Interviewer: How does an antibody grip a helical surface where acids, lysines and small nonpolar patches lie side by side? That is the problem posed by this site on the PTS lactose/cellobiose transporter subunit IIA from Lactobacillales.

The target sequence is: MMKSNTQSNENLDAAMNLIVNGGNARSSAMAAIKAARMGDFETAAAKLAEADTYIKEAHTKETALLTAEASGEPVNITLLMIHGQDHLMNAITIRDLADEFITLYQRQAKQ

The starting Fv is: VH: EVQLVESGGGLVQPGRSLRLSCAASGFIFRIAIMHWVRQAPGKGLEWVSGILQVSNKIDYADSVKGRFTISRDNAKNSLYLQMNSLRAEDTALYYCAKQGLFLLDDTFGMEYWGQGTLVTVSS VL: DIQMTQSPSSLSASVGDRVTITCRASQSIGSYLNWFQHKPGKAPKLLIYGASNLLSGVPSRFSGSGSGTDFTLTISSLQPEDFATYYCQQQLYATTSTFGQGTKLEIK

The two are predicted to dock like this:
């Protein structure tokens, strides 16, 4: 049965979605921290919201795969997909820390 | 080297539709953020629409929202602009432009542009 | 909706002059401000990204400064090839953008 080409394209699309959106989310979250450090809380909020948009977009294909696996369909995992998932998890962590850093810098600016 | 070639422009009556294409080469298309920018005769540059690397995030200028649709085909290295319900004020030279983010591409901003394709909307 | 206002709308200058063009955003855009040079019959050319980062191959007489809402493009010693229309552009979000109305730089 000849499935490798279609399966490879689906895996590549899923992995690239995770890598690209995870990387963009991390970049936006770091930009939010930098803006807050400089006292620009308007830009900080904008960049944090942008990071959330990228994180949401990264979950799109992952949710479909999780739903298929929960329904009993086999899901093939590649090293590139694992790498993409690592990007997403790191981005979520950095996004959450960026929210804390923004709060910290806001408190310091009021002192 | 990066190349962007727009096509599909022409003369069209108001209310009609036109589809623009942008053929890309010389870079990894699927990781680029792509834009359409236009310039009406005697006017400045106007951003029209932007699309994220994997088609999940799309934005439009208010002047075209609801009438224009941006899309991309990463397998064909192509960007598209479907323009419906055309008006005289849509008359312009339409450029496609490539952008990458710093994390995945060392260039920020719209560094590479095509030559443009002319759209004329006239009775 | 972030509006970009350039000043002046047009400018006459001589070769060798120092030229300053300003751009103001309707809200803070951090440093997410780009400068373009546009000559008739050619595609726009990116000069500066991130308010102050000179693109590779752009002459060092071009410089940018500013953050938040107020930005400046400076040409330290005008050359004949610098006569063009200049645009500022905000890109606070990666998939949206707004251009200023342009500044036409002409030979005096």
């Amino acid at each position: 049965m000849m499935k490798s080409n279609t399966q490879s394209n689906e895996n590549l699309d899923a992995a690239m979605n995770l890598i690209v959106n995870g990387g963009n989310a991390r970049s936006s979250a770091m930009a939010a921290i930098k803006a807050a450090r400089m006292g620009d809380f308007e830009t900080a909020a904008a960049k944090l919201a942008e990071a959330d948009t990228y994180i949401k977009e990264a979950h799109t294909k992952e949710t479909a795969l999780l739903t298929a696996e929960a329904s009993g369909e086999p899901v093939n995992i590649t090293l590139l997909m694992i790498h993409g998932q690592d990007h997403l998890m790191n981005a979520i962590t950095i996004r959450d820390l960026a929210d804390e850093f923004i709060t910290l810098y806001q408190r310091q600016a009021k002192q | 080297e990066v190349q962007l070639v727009e096509s599909g422009g022409g003369l069209v009556q108001p209310g009609r539709s036109l589809r623009l294409s942008c053929a890309a080469s010389g870079f990894i298309f699927r990781i680029a953020i792509m834009h359409w920018v236009r310039q009406a005769p005697g006017k400045g540059l106007e951003w029209v629409s932007g699309i994220l690397q994997v088609s999940n995030k799309i934005d439009y200028a208010d002047s075209v929202k609801g009438r224009f649709t941006i899309s991309r085909d990463n397998a064909k290295n192509s960007l598209y602009l479907q323009m419906n319900s055309l008006r005289a004020e849509d008359t312009a030279l339409y450029y496609c432009a490539k952008q990458g983010l710093f994390l995945l591409d060392d260039t920020f901003g719209m560094e590479y542009w095509g030559q443009g394709t002319l759209v004329t909307v006239s009775s | 909706d972030i509006q970009m206002t350039q000043s002046p709308s047009s400018l006459s200058a001589s070769v060798g002059d120092r030229v300053t063009i300003t751009c103001r955003a309707s809200q803070s855009i951090g440093s997410y401000l780009n400068w373009f040079q546009h000559k008739p019959g050619k595609a726009p050319k990116l000069l500066i990204y991130g308010a102050s980062n000179l693109l590779s191959g752009v002459p060092s007489r071009f410089s940018g400064s500013g953050s938040g809402t107020d930005f400046t493009l400076t040409i330290s010693s005008l050359q004949p090839e610098d006569f063009a229309t200049y645009y500022c552009q905000q890109q606070l979000y990666a998939t949206t953008s707004t251009f200023g109305q342009g500044t036409k730089l002409e030979i005096k």

Designer: It has to match polar partners while covering the nonpolar patches. All structures and shifts in binding here are computed, with no measurement to confirm them. H: and L: mark the antibody's heavy and light chains, each numbered sequentially, and unprefixed residues are the target's. The template is the best design so far.

Interviewer: The first trial changes H:Leu52 to Asn and H:Leu104 to Phe. In CDR-H2, H:Leu52 rests on Tyr54, while H:Leu104 in CDR-H3 has no steady contact. What happens?

Designer: Predicted binding is much weaker, and no reliable pose emerges. Losing nonpolar cover on Tyr54 could be responsible, as could the added bulk in CDR-H3.

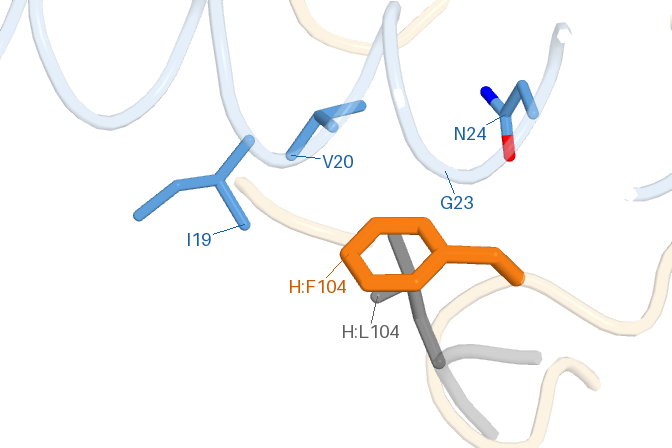
H:Leu104 to Phe, overlaid on the earlier pose near Ile19, Val20, Gly23 and Asn24, with the old side chain gray, the new one orange and target residues blue. The close-ups each come from a single predicted structure, whose polar contacts are dashed; the description keeps to bonds found in a majority of the models.

Interviewer: What about H:Gln99 to Met with H:Asp106 to Asn? Neither CDR-H3 residue holds a steady contact.

Designer: Predicted affinity increases, and both enter the template. H:Asn106 lies against Ser27 and hydrogen-bonds to Ser28 and Lys47, while H:Met99 makes no lasting contact. Elsewhere, H:Ile31 meets Val20, H:Leu52 meets Glu57, and H:Gln53 leaves Val20 for a backbone hydrogen bond with Glu57. An amide both donates and accepts hydrogen bonds, which probably suits this polar patch, though methionine may help indirectly.

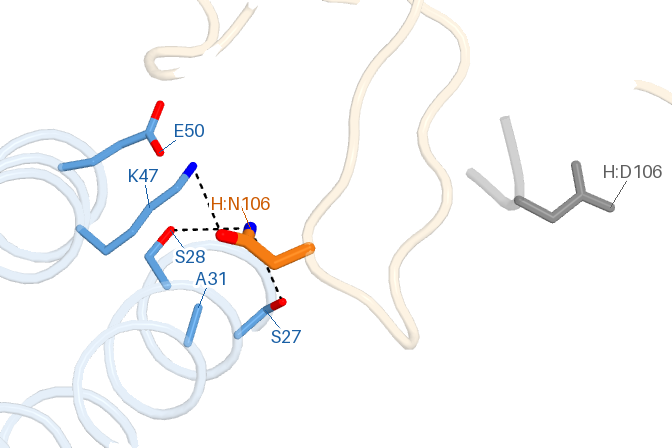
H:Asp106 to Asn, with the old binder overlaid on the new pose, beside Ser27, Ser28, Ala31, Lys47 and Glu50.

Interviewer: Next come H:Leu52 to Phe and H:Asp105 to Ser. The leucine sits against Glu57, and the aspartate has no steady partner.

Designer: This pair ranks lower. H:Phe52 reaches Thr53, Tyr54 and Glu57, and H:Ser105 stays unengaged. The contacts don't explain the loss, but they show that touching more of the target need not help.

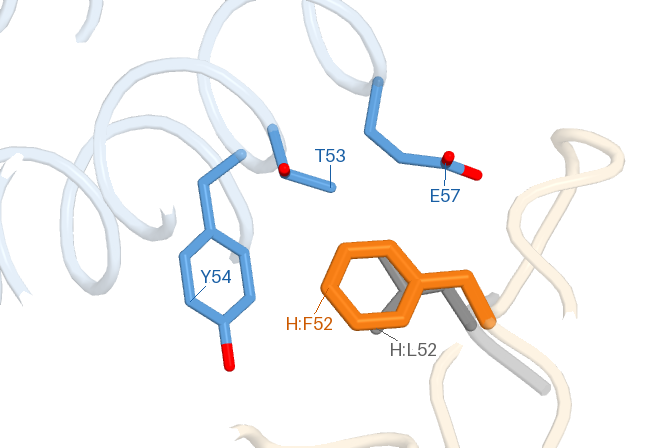
H:Leu52 to Phe beside Thr53, Tyr54 and Glu57.

Interviewer: And H:Leu52 to Pro, again at the Glu57 contact, with H:Leu101 to Glu, where the leucine grazes Asn24?

Designer: It comes out far behind in the prediction, without a dependable pose. Proline may distort CDR-H2, and another acid may be unwelcome near an acid-rich surface.

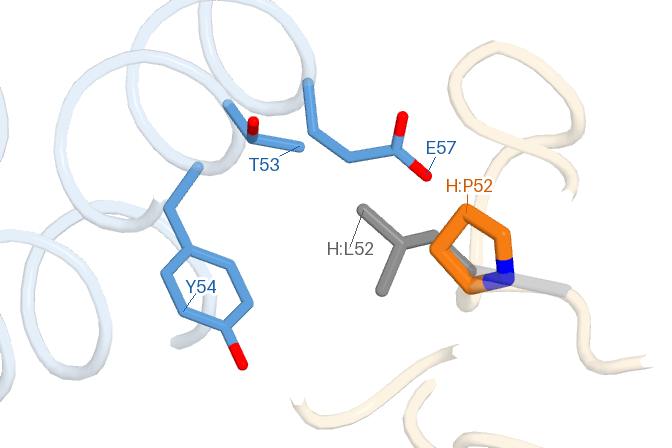
H:Leu52 to Pro, overlaid on the earlier pose near Thr53, Tyr54 and Glu57.

Interviewer: Take H:Arg30 to Lys with H:Ser55 to Ile. The CDR-H1 arginine forms a salt bridge with Asp13, and the serine has a backbone hydrogen bond with Glu57.

Designer: Predicted affinity decreases sharply, and the binder cannot be placed with confidence. Lysine keeps the charge but lacks arginine's broad hydrogen-bonding group, while branched isoleucine could crowd the CDR-H2 turn.

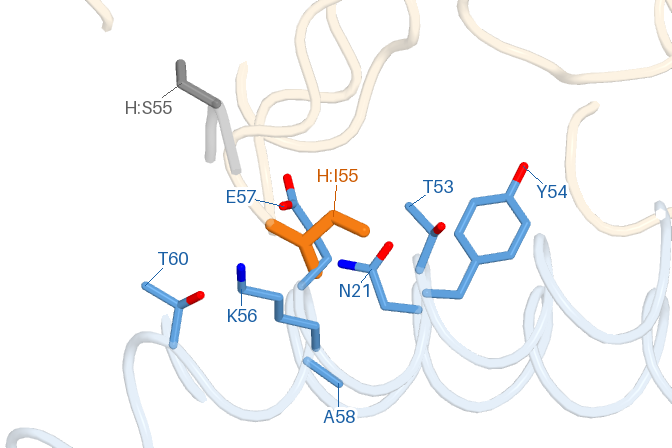
H:Ser55 to Ile, overlaid on the earlier pose among Asn21, Thr53, Tyr54, Lys56, Glu57, Ala58 and Thr60.

Interviewer: In CDR-H1, H:Ile28 covers Met16 and H:Ile31 covers Val20. What comes of H:Ile28 to Pro and H:Ile31 to Leu?

Designer: The variant ranks far lower and has no convincing pose. Both replacements are nonpolar, so side-chain shape or loop conformation probably matters here.

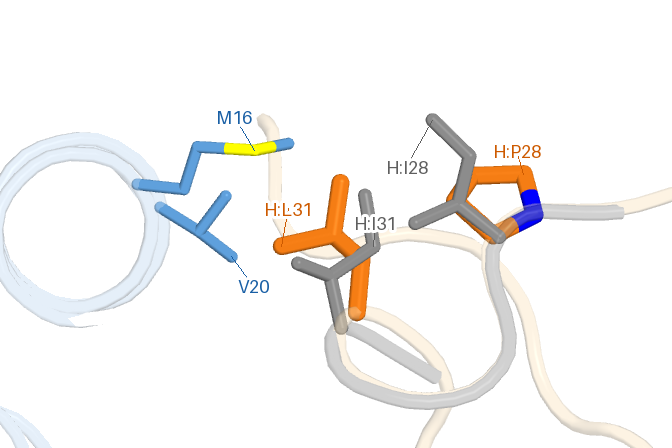
H:Ile28 to Pro and H:Ile31 to Leu, overlaid on the earlier pose near Met16 and Val20.

Interviewer: In CDR-L3, consider L:Leu92 to Gln and L:Tyr93 to Asp. Both old residues rest on Ala46. The leucine also has a backbone hydrogen bond with Lys47, and the tyrosine lies against Glu50.

Designer: Predicted binding is greatly reduced, with no trustworthy pose. Aspartate could be repelled by Glu50, and Ala46 may lose its nonpolar cover.

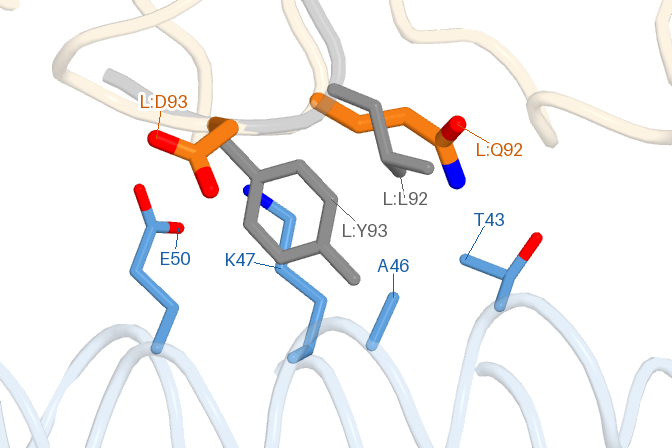
L:Leu92 to Gln and L:Tyr93 to Asp, overlaid on the earlier pose near Thr43, Ala46, Lys47 and Glu50.

Interviewer: How about H:Leu101 to Ser and H:Leu103 to Ile? These leucines only brush Asn24 and Ser27, respectively.

Designer: Predicted binding is essentially unchanged, so the template stays. H:Ser101 has no steady contact, H:Ile103 skims Asn24 and Ser27, and H:Ile33 picks up Tyr54. Such marginal side chains appear to allow some variation.

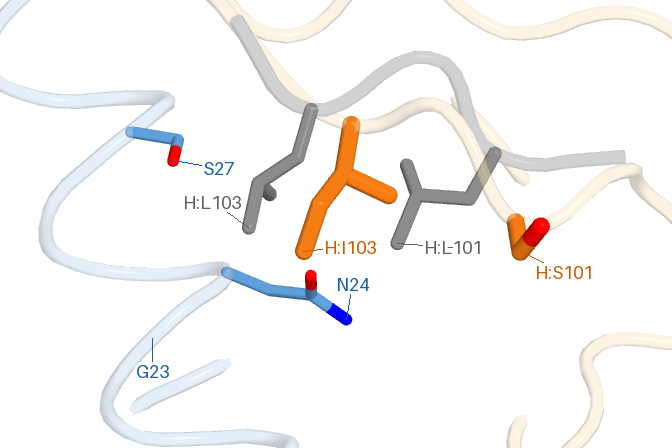
H:Leu101 to Ser and H:Leu103 to Ile near Gly23, Asn24 and Ser27.

Interviewer: Now H:Leu103 to Ile, at that light Ser27 contact, is paired with H:Asn56 to Ile. The asparagine hydrogen-bonds to Glu57 and Thr60, and has a backbone bond with Glu57 too.

Designer: Predicted binding is weaker. H:Ile56 keeps the backbone bond and leans on Lys56, Glu57 and Thr60, but the side-chain hydrogen bonds vanish. H:Ile103 loses steady contact. Since that change was tolerated in the previous pairing, the missing amide is the likelier cause.

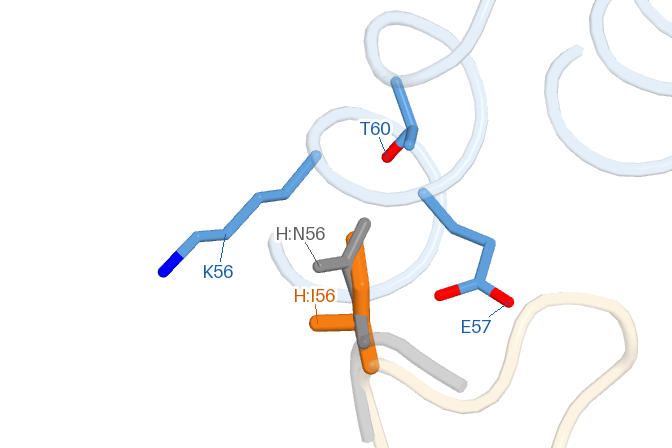
H:Asn56 to Ile beside Lys56, Glu57 and Thr60.

Interviewer: What of H:Leu52 to Lys, at the Glu57 contact, with H:Phe108 to Leu, where the CDR-H3 ring just reaches Tyr54?

Designer: That ranks far lower, and the pose is uncertain. A nearby acid doesn't guarantee a useful salt bridge. Lysine may fit poorly in leucine's space, or the lost ring may have supported CDR-H3.

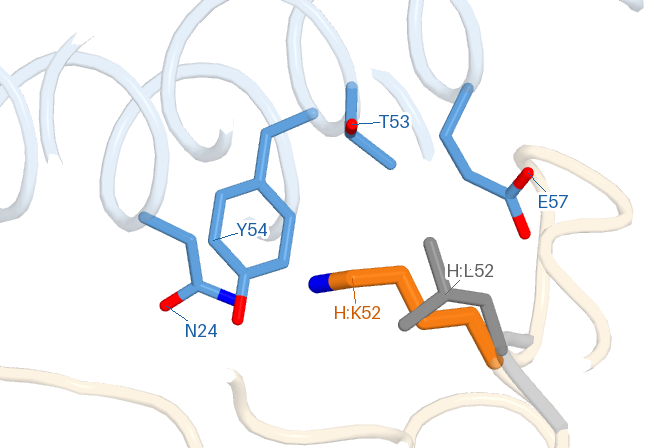
H:Leu52 to Lys, overlaid on the earlier pose near Asn24, Thr53, Tyr54 and Glu57.

Interviewer: Then there is L:Tyr93 to Gln with L:Ser97 to Ala. The tyrosine lies on Ala46 and Glu50, and the serine has no steady contact.

Designer: Predicted binding is improved, and both changes carry forward. L:Gln93 hydrogen-bonds to the backbone of Ala46 and still rests on Glu50, while L:Ala97 stays unengaged. H:Arg30 adds packing against Asp13 and H:Asn56 against Lys56, though H:Ser55 loses its Glu57 bond. A neutral amide plausibly supplies a hydrogen bond without the repulsion that aspartate risks, although the alanine may contribute.

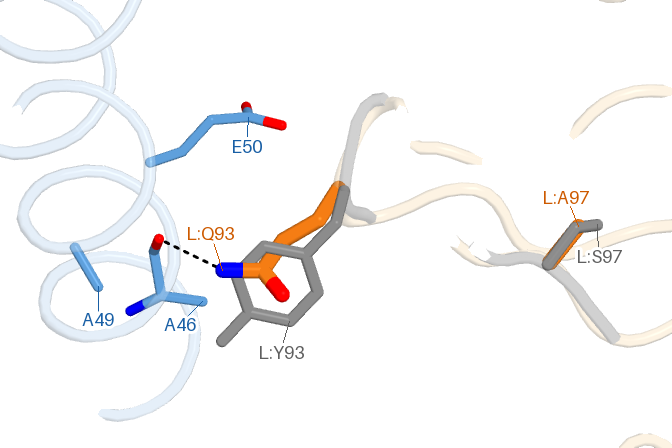
L:Tyr93 to Gln and L:Ser97 to Ala, with Ala46, Ala49 and Glu50 drawn.

Interviewer: And H:Leu101 to Lys with H:Phe108 to Tyr? In this template the leucine has no steady partner, and the ring grazes Lys47 and Glu50.

Designer: The pair comes out ahead in the prediction and becomes the template. H:Lys101 makes no steady contact, and H:Tyr108 grazes the same residues. H:Ser55 regains its backbone bond with Glu57, and L:Ser28 gains one with Glu42. Direct contacts don't explain the gain, which may reflect loop positioning or longer-range attraction to the target's acids.

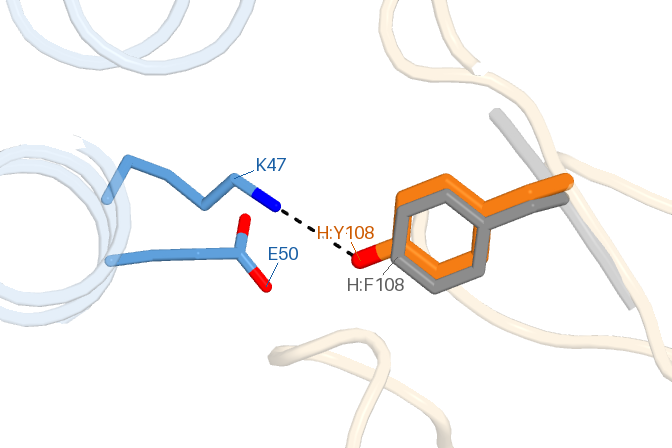
H:Phe108 to Tyr beside Lys47 and Glu50.

Interviewer: Consider H:Leu104 to Ser and H:Asn106 to Ser. The leucine now covers Gly23. The asparagine hydrogen-bonds to Ser27, Ser28 and Lys47 and nestles against Ser27 and Ala31.

Designer: Predicted affinity decreases. Neither serine holds a contact, and L:Ser28 loses its Glu42 bond. Serine is probably too short to replace either the nonpolar cover or the amide's network.

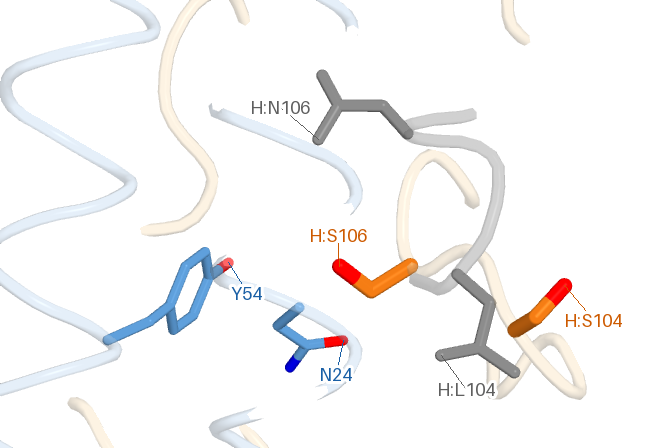
H:Leu104 to Ser and H:Asn106 to Ser, with the old binder overlaid on the new pose and Asn24 and Tyr54 drawn.

Interviewer: What about returning H:Tyr108 to Phe, by Lys47 and Glu50, while changing L:Ser28 to Asn? That CDR-L1 serine hydrogen-bonds to Asp40 and has the backbone bond with Glu42.

Designer: It comes out behind in the prediction. L:Asn28 merely rests on Asp40, with both bonds gone, and H:Phe108 still grazes its neighbours. H:Ser55 loses its Glu57 bond, although H:Asn56 and H:Asn106 add contacts. The small serine may fit Asp40 better, but the missing tyrosine hydroxyl could also count.

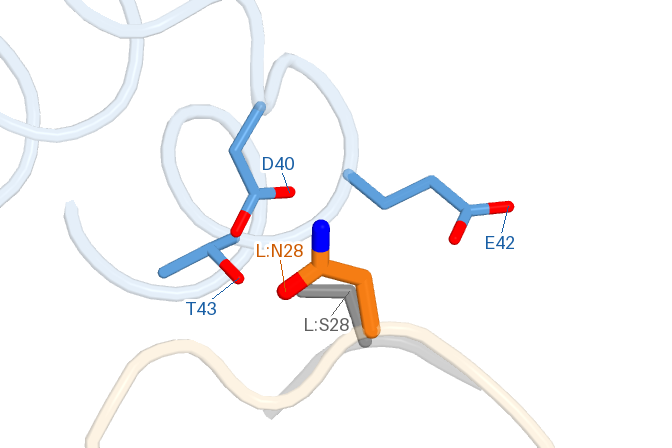
L:Ser28 to Asn beside Asp40, Glu42 and Thr43.

Interviewer: And H:Arg30 to Tyr with L:Leu92 to Asn? These hold, respectively, the Asp13 salt bridge and the contacts with Ala46 and Lys47.

Designer: Predicted binding is far weaker, with no credible pose. Tyrosine cannot form the salt bridge, and asparagine offers Ala46 less nonpolar surface. Either loss might unseat the binder.

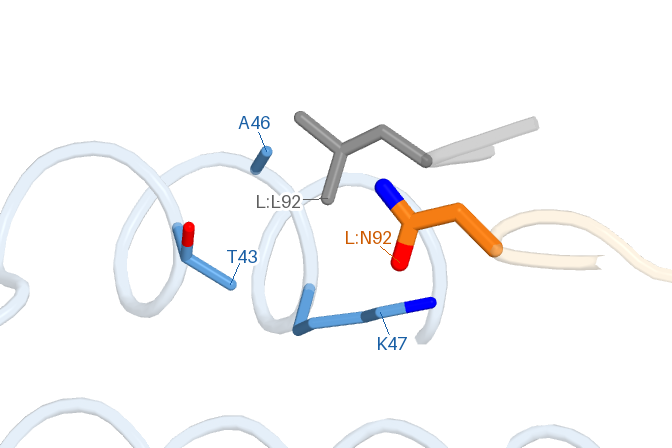
L:Leu92 to Asn near Thr43, Ala46 and Lys47.

Interviewer: Which design is best overall?

Designer: The one carrying H:Met99, H:Lys101, H:Asn106, H:Tyr108, L:Gln93 and L:Ala97. It ranks far higher than the start, with a confidently predicted interface.

Its sequence is: VH: EVQLVESGGGLVQPGRSLRLSCAASGFIFRIAIMHWVRQAPGKGLEWVSGILQVSNKIDYADSVKGRFTISRDNAKNSLYLQMNSLRAEDTALYYCAKMGKFLLDNTYGMEYWGQGTLVTVSS VL: DIQMTQSPSSLSASVGDRVTITCRASQSIGSYLNWFQHKPGKAPKLLIYGASNLLSGVPSRFSGSGSGTDFTLTISSLQPEDFATYYCQQQLQATTATFGQGTKLEIK

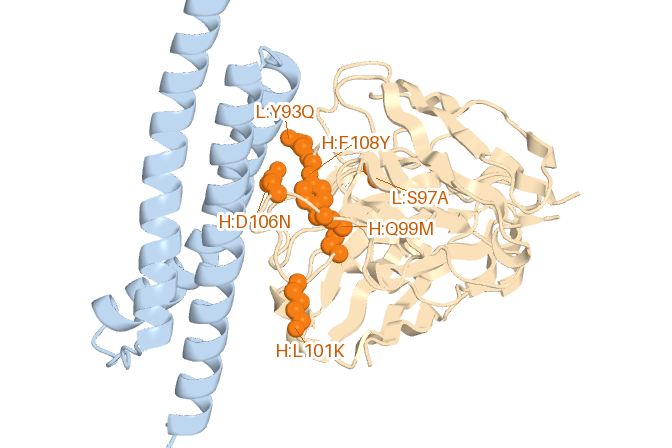
The whole final complex, with the target pale blue, the binder pale orange and side chains that differ from the start as orange spheres.

Interviewer: So what does this target want from a binder?

Designer: Changes came in pairs, so each preference is an inference. The predictions favor neutral amides at polar patches: H:Asn106 by Ser27, Ser28 and Lys47, H:Asn56 by Glu57 and Thr60, and L:Gln93 by the Ala46 backbone. They favor H:Arg30 opposite Asp13 and small L:Ser28 at Asp40. Nonpolar side chains of the right shape fill in: H:Ile28 and H:Ile31 over Met16 and Val20, H:Leu104 over Gly23, L:Leu92 over Ala46, and H:Leu52, whose every replacement came in a lower-ranked variant. They disfavor prolines at the contacts tried in CDR-H1 and CDR-H2, an acid facing Glu50, and trading hydrogen bonds for mere extra contact.